Researcher: How does a small helical binder hold on to a site made mostly of loops, where a tryptophan, a tyrosine and a proline offer nonpolar surface, but a glutamate and lysines need water or polar partners? The target is a bacterial DUF427 domain-containing protein, and the binder is a 75-residue minibinder.

Target sequence: MKINYDDHVLADSDRTVIVENNHYFPREDVDMEHLVKSDTQYTCPWKGAATYYSVKYGDKIMKDAAWSYEEPKEKAKHIAGHLAFDRKLI

Starting binder: GPPLRRHDAADVAELTAAAERILARAERGEIDLEQAMSALAREFDEVAAAKRVVYGEAMDRLFDRFVDRLEERLQ

A model of the two together, with the target as the first chain:
């Protein structure tokens, strides 16, 4: 599975995990240099606290276009540190 | 941002009713455990947003008890 922003590859993996119809990418398969942490806060009752990222590439920005569960609750530990992307990027 | 209000008994009753409906769907095999947990989480999020409620530890425990019930019923 590949995630593009214009002509730039943000993520490319054949090892994604699907949870709630979102592909979760291993962190090593994601271009973290173009992801900037956001102050957006959300806590999923069963997955735990989400960390949101905005995609920044050149002068372009897409706010809160990716998220990760860095310290997920027990039932989501298999996606710890993985990145999911907004459907508009898919 | 600052809390709008804490939960009350009506919030608990609404979430309990939603949880019972979700448990029944799972027991009928209409949804699996992940789907049930996701539906329950959405109900909690929707009540918080619609009612302008900030959930505390007691509501976290309530959610976890519903998940425990789901696991017991589906095992």

Modeller: All structures and effects on binding here are computed, not measured. The binder initially uses its second and third helices. Its E34, M37, S38, A41 and F63 gather around the target's P45 and W46, with E34 and S38 also reaching the target's E20. Binder D45 meets target Y42, while binder D64, V67 and E71 face the target's K73 or K75. Each step is compared with the incumbent, the best design so far.

Researcher: The first step mutates the binder from E to L at position 34, D to E at position 45, F to M at position 63 and E to W at position 71. What do the original residues touch?

Modeller: On the target, E34 hydrogen-bonds to the E20 backbone and rests on W46, D45 hydrogen-bonds to Y42, F63 covers P45 and W46, and E71 forms a salt bridge with K75. The set is predicted to be strongly deleterious, leaving no reliable binding pose. With so much disturbed, no single mutation can be blamed.

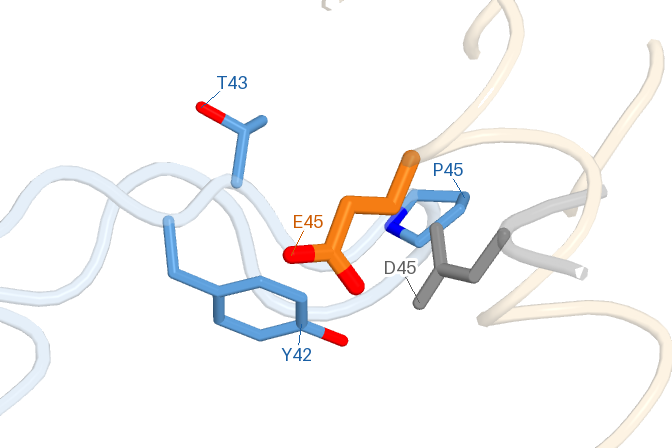
D to E at position 45 near target Y42, T43 and P45, with the old side chain gray, the new one orange and target residues blue. Dashes in these pictures mark polar contacts in a single prediction; the description keeps to bonds found in a majority of the models.

Researcher: What about just E to T at position 71?

Modeller: E71 lies against the target's K75 and pairs with its charge. The prediction is strongly deleterious, and the binder cannot be placed with confidence. Threonine is short and uncharged, so it probably replaces neither the reach nor the attraction.

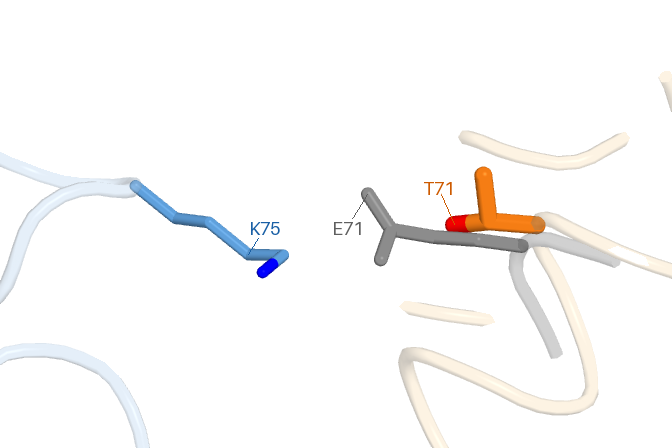
E to T at position 71, beside target K75.

Researcher: Next come E to L at position 34, A to M at position 41, D to E at position 45 and D to N at position 64.

Modeller: E34 touches the target's E20 and W46, A41 its P45, and D45 its Y42, while D64 salt-bridges to its K73. Together these are predicted to be highly deleterious. No dependable pose emerges. Lost charges or crowding at the proline could be responsible, but the effects cannot be separated.

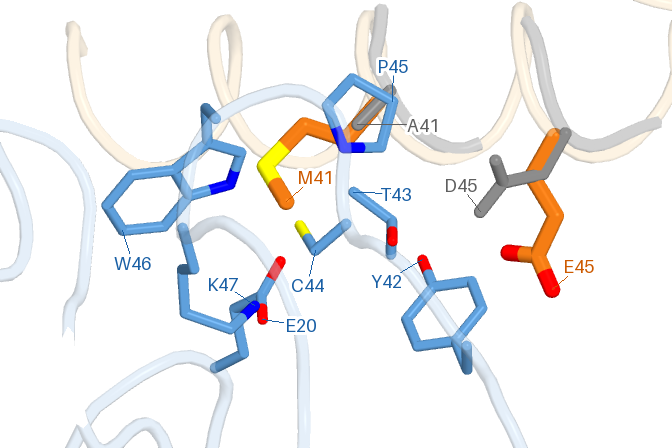
D to E at position 45 and A to M at position 41, overlaid on the incumbent's pose near target Y42, P45 and W46.

Researcher: And F to L at position 63?

Modeller: F63 spans the target's P45 and W46. Leucine is predicted to be severely deleterious, and the docking becomes uncertain. Aromatic rings pack well against proline and tryptophan, and a smaller, branched side chain probably cannot match that broad face.

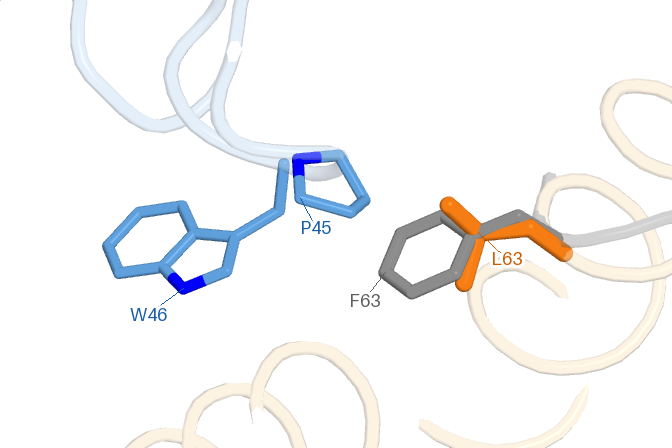
F to L at position 63, overlaid on the incumbent's pose beside target P45 and W46.

Researcher: How does A to K at position 48 fare?

Modeller: A48, in the second helix, has no lasting contact with the target. This mutation is predicted to be beneficial, and the variant becomes the incumbent. K48 makes no persistent contact either, so the interface offers no explanation. An effect on the binder's own helix is possible.

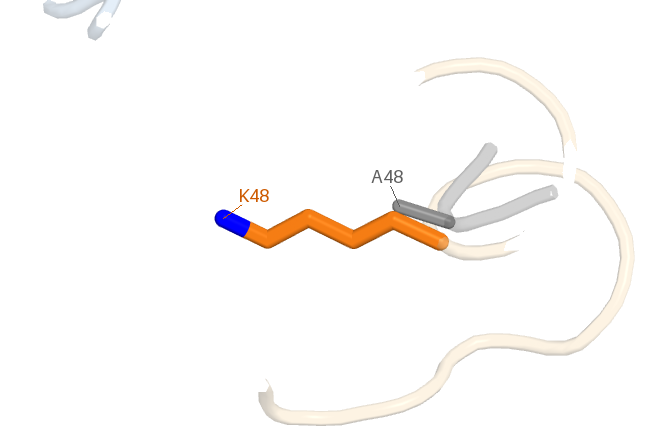
A to K at position 48, with no target residue close enough to draw.

Researcher: With K48 in place, what does D to L at position 45 do?

Modeller: D45 hydrogen-bonds to the target's Y42 and now lies against both Y42 and P45. The change is predicted to be strongly deleterious, with no trustworthy pose. Leucine cannot keep the hydrogen bond, which may matter in this particular sequence.

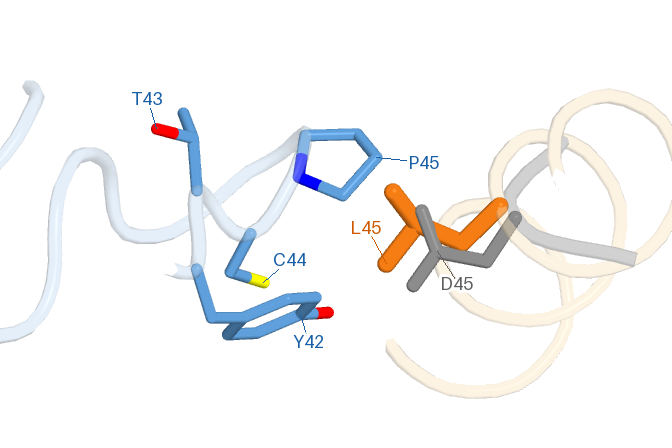
D to L at position 45, overlaid on the incumbent's pose near target Y42 and P45.

Researcher: Next door, there is F to M at position 44.

Modeller: F44 only grazes the target's P45. A strongly deleterious effect is predicted, and the complex loses its defined arrangement. So slight a contact hardly explains that. The ring may instead support the binder's own core.

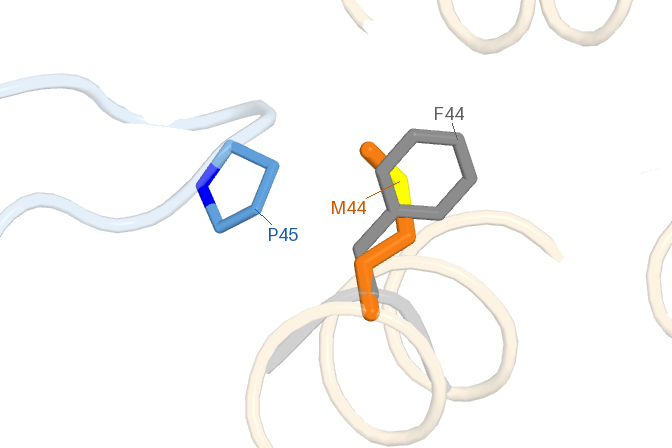
F to M at position 44, overlaid on the incumbent's pose near target P45.

Researcher: What happens with A to S at position 19?

Modeller: A19 belongs to the first helix and does not engage the target. Serine is predicted to be highly deleterious, giving no convincing pose. Target contacts cannot account for it, though serine is more polar and less helix-favoring than alanine and might unsettle the fold.

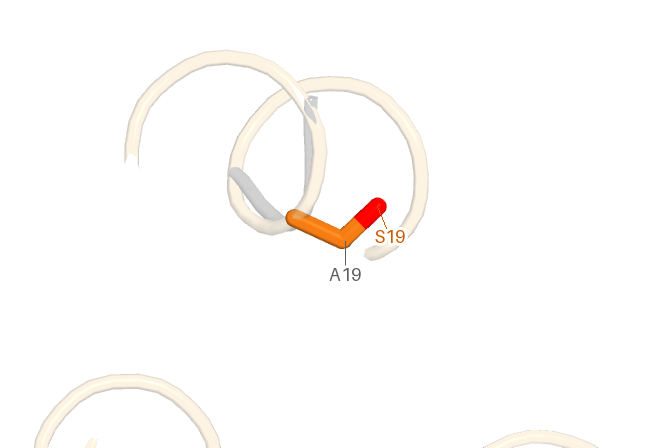
A to S at position 19, with no target residue within drawing range.

Researcher: And L to M at position 74?

Modeller: L74, near the end of the third helix, has no regular partner on the target. The prediction is again strongly deleterious, with the binder's placement unresolved. The contacts give no reason, though a more flexible side chain might loosen the packing between helices.

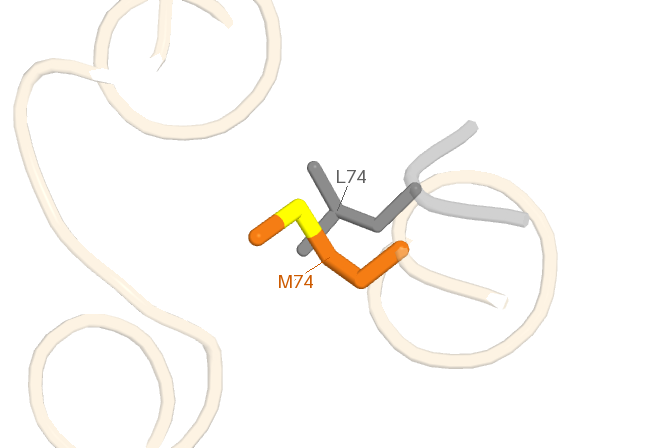
L to M at position 74, overlaid on the incumbent's pose, with no target residue nearby.

Researcher: The next step combines I to V at position 22, D to L at position 45, K to H at position 51 and V to L at position 53.

Modeller: Only D45 consistently touches the target, at Y42 and P45, with its hydrogen bond to Y42. I22 is in the first helix, K51 in the second and V53 in a loop. The combination is predicted to be beneficial, and all four mutations enter the incumbent. L45 rests on Y42 and P45 without the hydrogen bond, while the others stay off the interface. Since this leucine was predicted to be deleterious alone, its value seems to depend on the accompanying mutations, perhaps through adjusted helix packing. None can be credited individually.

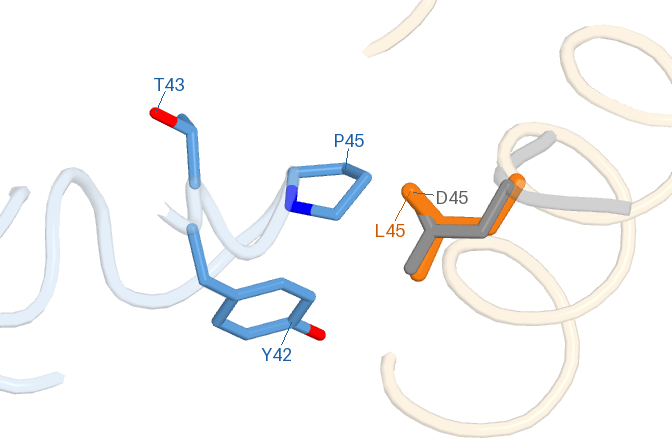
D to L at position 45, beside target Y42, T43 and P45.

Researcher: From that incumbent, what about E to Y at position 71?

Modeller: E71 still packs and pairs with the target's K75. Tyrosine is predicted to be deleterious. It keeps the packing but loses the salt bridge, and elsewhere binder E34 shifts from the target's W46 toward E20. Taken with the threonine result, this suggests that the negative charge matters.

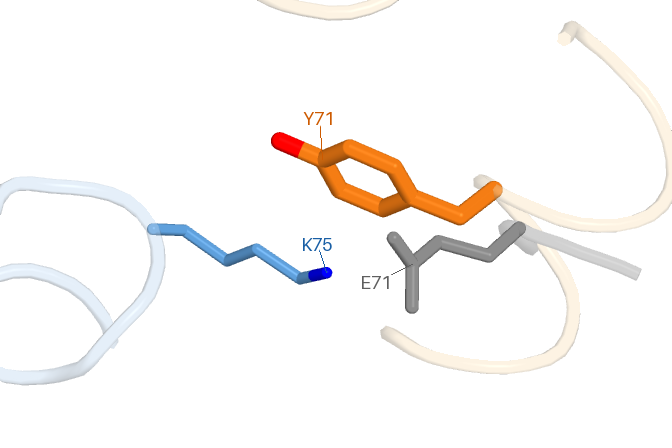
E to Y at position 71, beside target K75.

Researcher: Then F to E at position 63?

Modeller: That ring covers the target's P45 and W46. Glutamate is predicted to be severely deleterious, and no credible pose remains. It removes the aromatic face and would put a charge against nonpolar surface, where shedding water is probably costly.

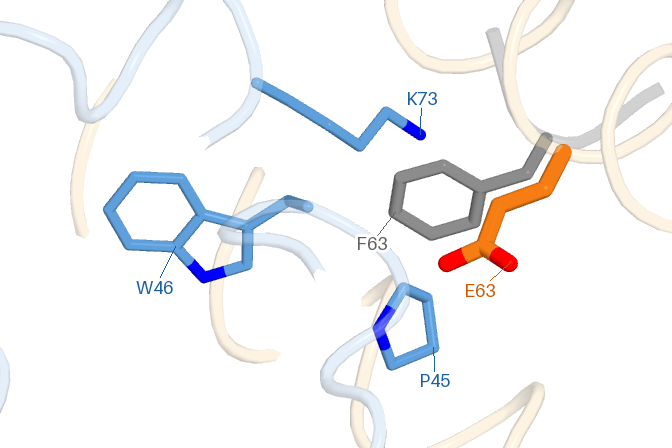
F to E at position 63, overlaid on the incumbent's pose near target P45, W46 and K73.

Researcher: How about E to V at position 34?

Modeller: In this incumbent, E34 lies against the target's V19 and W46 and hydrogen-bonds to the backbone of its E20. The predicted effect is strongly deleterious. Valine keeps only the W46 contact. Glutamate apparently does two jobs, packing with its carbon chain and accepting a backbone hydrogen bond with its tip, and valine is too short and nonpolar to do both.

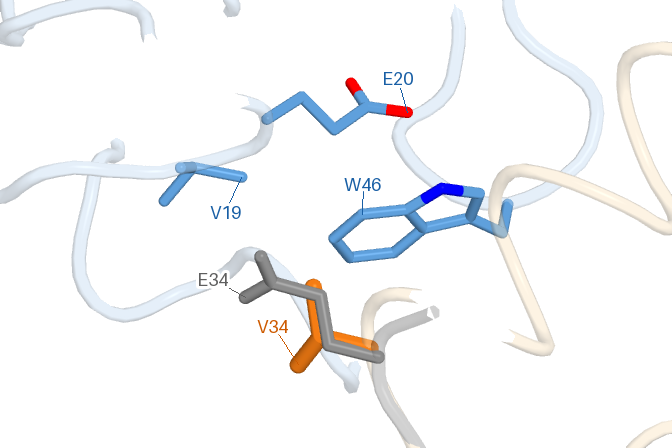
E to V at position 34, near target V19, E20 and W46.

Researcher: Now take A to P at position 9, S to T at position 38, L to D at position 45 and L to M at position 74.

Modeller: S38 hydrogen-bonds to the target's E20 and W46, and L45 sits on its Y42 and P45. A9 and L74 lie away from the interface. This group is predicted to be highly deleterious, with no settled pose. Proline can disrupt a helix, threonine adds bulk, and M74 was unfavorable earlier, so the loss cannot be pinned on restoring D45.

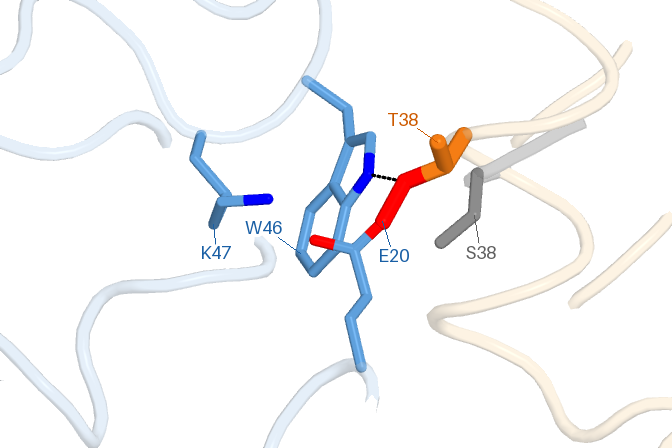
S to T at position 38, near target E20, W46 and K47.

Researcher: What about S to K at position 38 by itself?

Modeller: S38 nestles against the target's E20, bonding to both it and W46. Lysine is predicted to be strongly deleterious, and the binding mode becomes uncertain. Although its charge complements glutamate, it is probably too long to fit there or to reproduce serine's close hydrogen bonds.

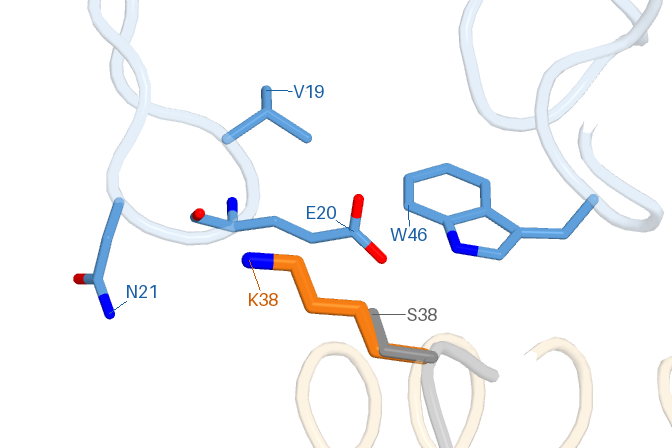
S to K at position 38, overlaid on the incumbent's pose near target E20 and W46.

Researcher: And F to M at position 63, this time alone?

Modeller: F63 still bridges the target's P45 and W46. Methionine is predicted to be highly deleterious, yielding no reliable complex. As with leucine, being hydrophobic seems insufficient without the flat, rigid ring.

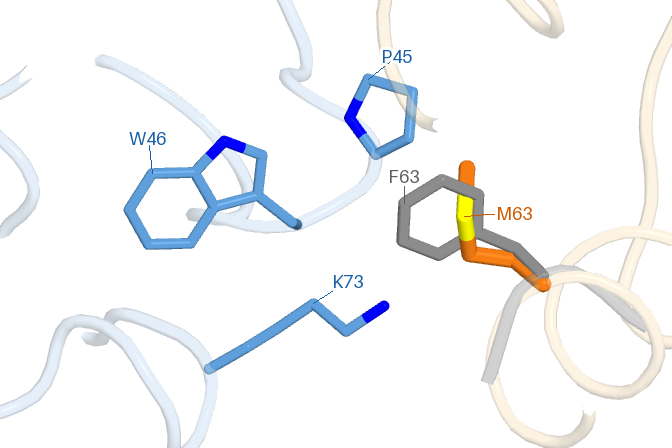
F to M at position 63, overlaid on the incumbent's pose near target P45, W46 and K73.

Researcher: What does I to L at position 31 do?

Modeller: I31 sits in the loop before the second helix, without a stable target contact. Leucine is predicted to be beneficial and joins the incumbent. It stays off the target too, but binder Y55 now packs against target P45, and binder D60 forms a salt bridge with target K73. The altered branching may subtly reposition the helices and bring those residues within reach.

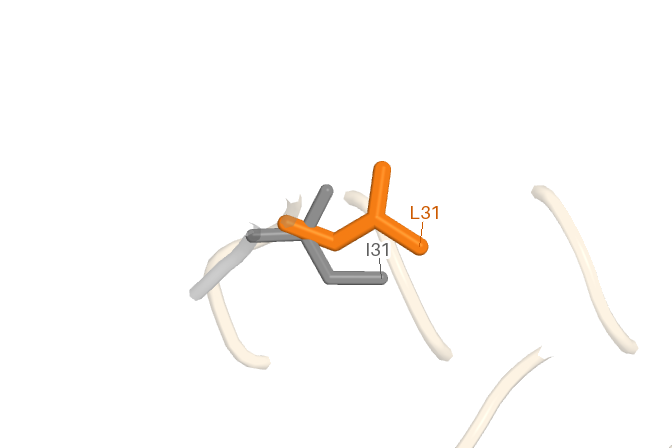
I to L at position 31, with no target residue close enough to show.

Researcher: And the opposite exchange, L to I at position 23?

Modeller: L23, in the first helix, makes no sustained target contact. The swap is predicted to be neutral, so the incumbent keeps leucine. I23 also stays clear of the target, and the fold presumably accommodates either shape.

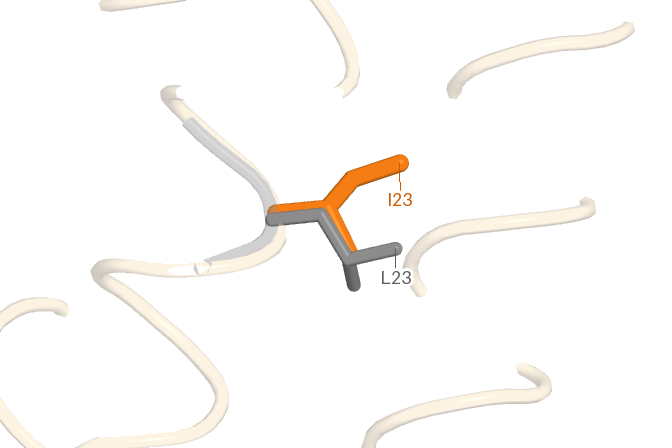
L to I at position 23, with no target residue in range.

Researcher: What about E to R at position 34, A to S at position 41, D to H at position 60 and F to W at position 63?

Modeller: On the target, E34 engages V19, E20 and W46, A41 touches P45, D60 pairs with K73, and F63 covers P45 and W46. The set is predicted to be strongly deleterious, with no well-defined pose. Charge reversal, added polarity, a lost salt bridge and a larger ring could each contribute, so tryptophan alone remains untested.

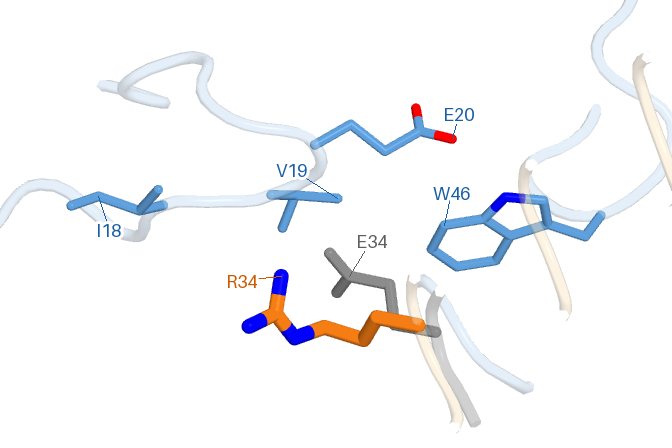
E to R at position 34, overlaid on the incumbent's pose near target V19, E20 and W46.

Researcher: Which design is best overall?

Modeller: The incumbent with V22, L31, L45, K48, H51 and L53. Its predicted binding is far better than the starting design's, and its interface is modelled with confidence. Of those residues, only L45 consistently touches the target.

Final binder: GPPLRRHDAADVAELTAAAERVLARAERGELDLEQAMSALAREFLEVKAAHRLVYGEAMDRLFDRFVDRLEERLQ

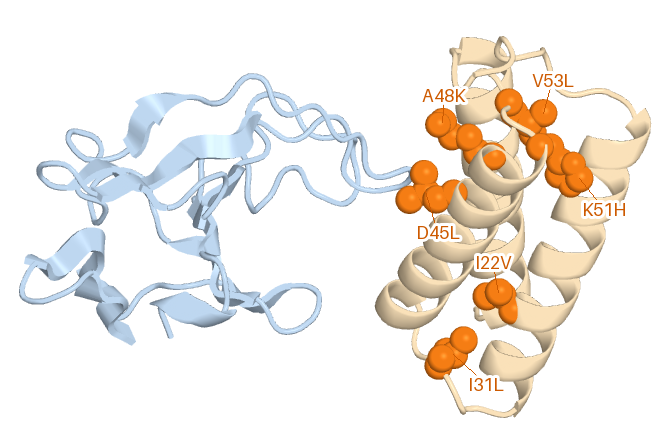
The final complex, with the target pale blue, the binder pale orange and side chains that differ from the start as orange spheres.

Researcher: So what does this target want from a binder?

Modeller: The predictions favor nonpolar cover for the target's P45 and W46, centered on phenylalanine at binder position 63 and supported by M37, A41 and Y55. Leucine at position 45 suits the target's Y42 and P45, but was favorable only with its accompanying mutations.

Around that patch, they favor polar partners of the right length: glutamate at position 34 for the target's E20 backbone, a small serine at position 38 for its E20 and W46, and glutamate at position 71 for its K75. Binder M37 and V67 also pack against K75, and D60 and D64 pair with K73, though none of these was mutated alone.

The predictions argue against removing the ring at position 63, putting a long side chain at 38, or giving up the glutamates at 34 and 71. They also discourage treating residues at or beyond the edge of the interface as freely replaceable, since even mild mutations at binder positions 19, 44 and 74 cost the modelled pose.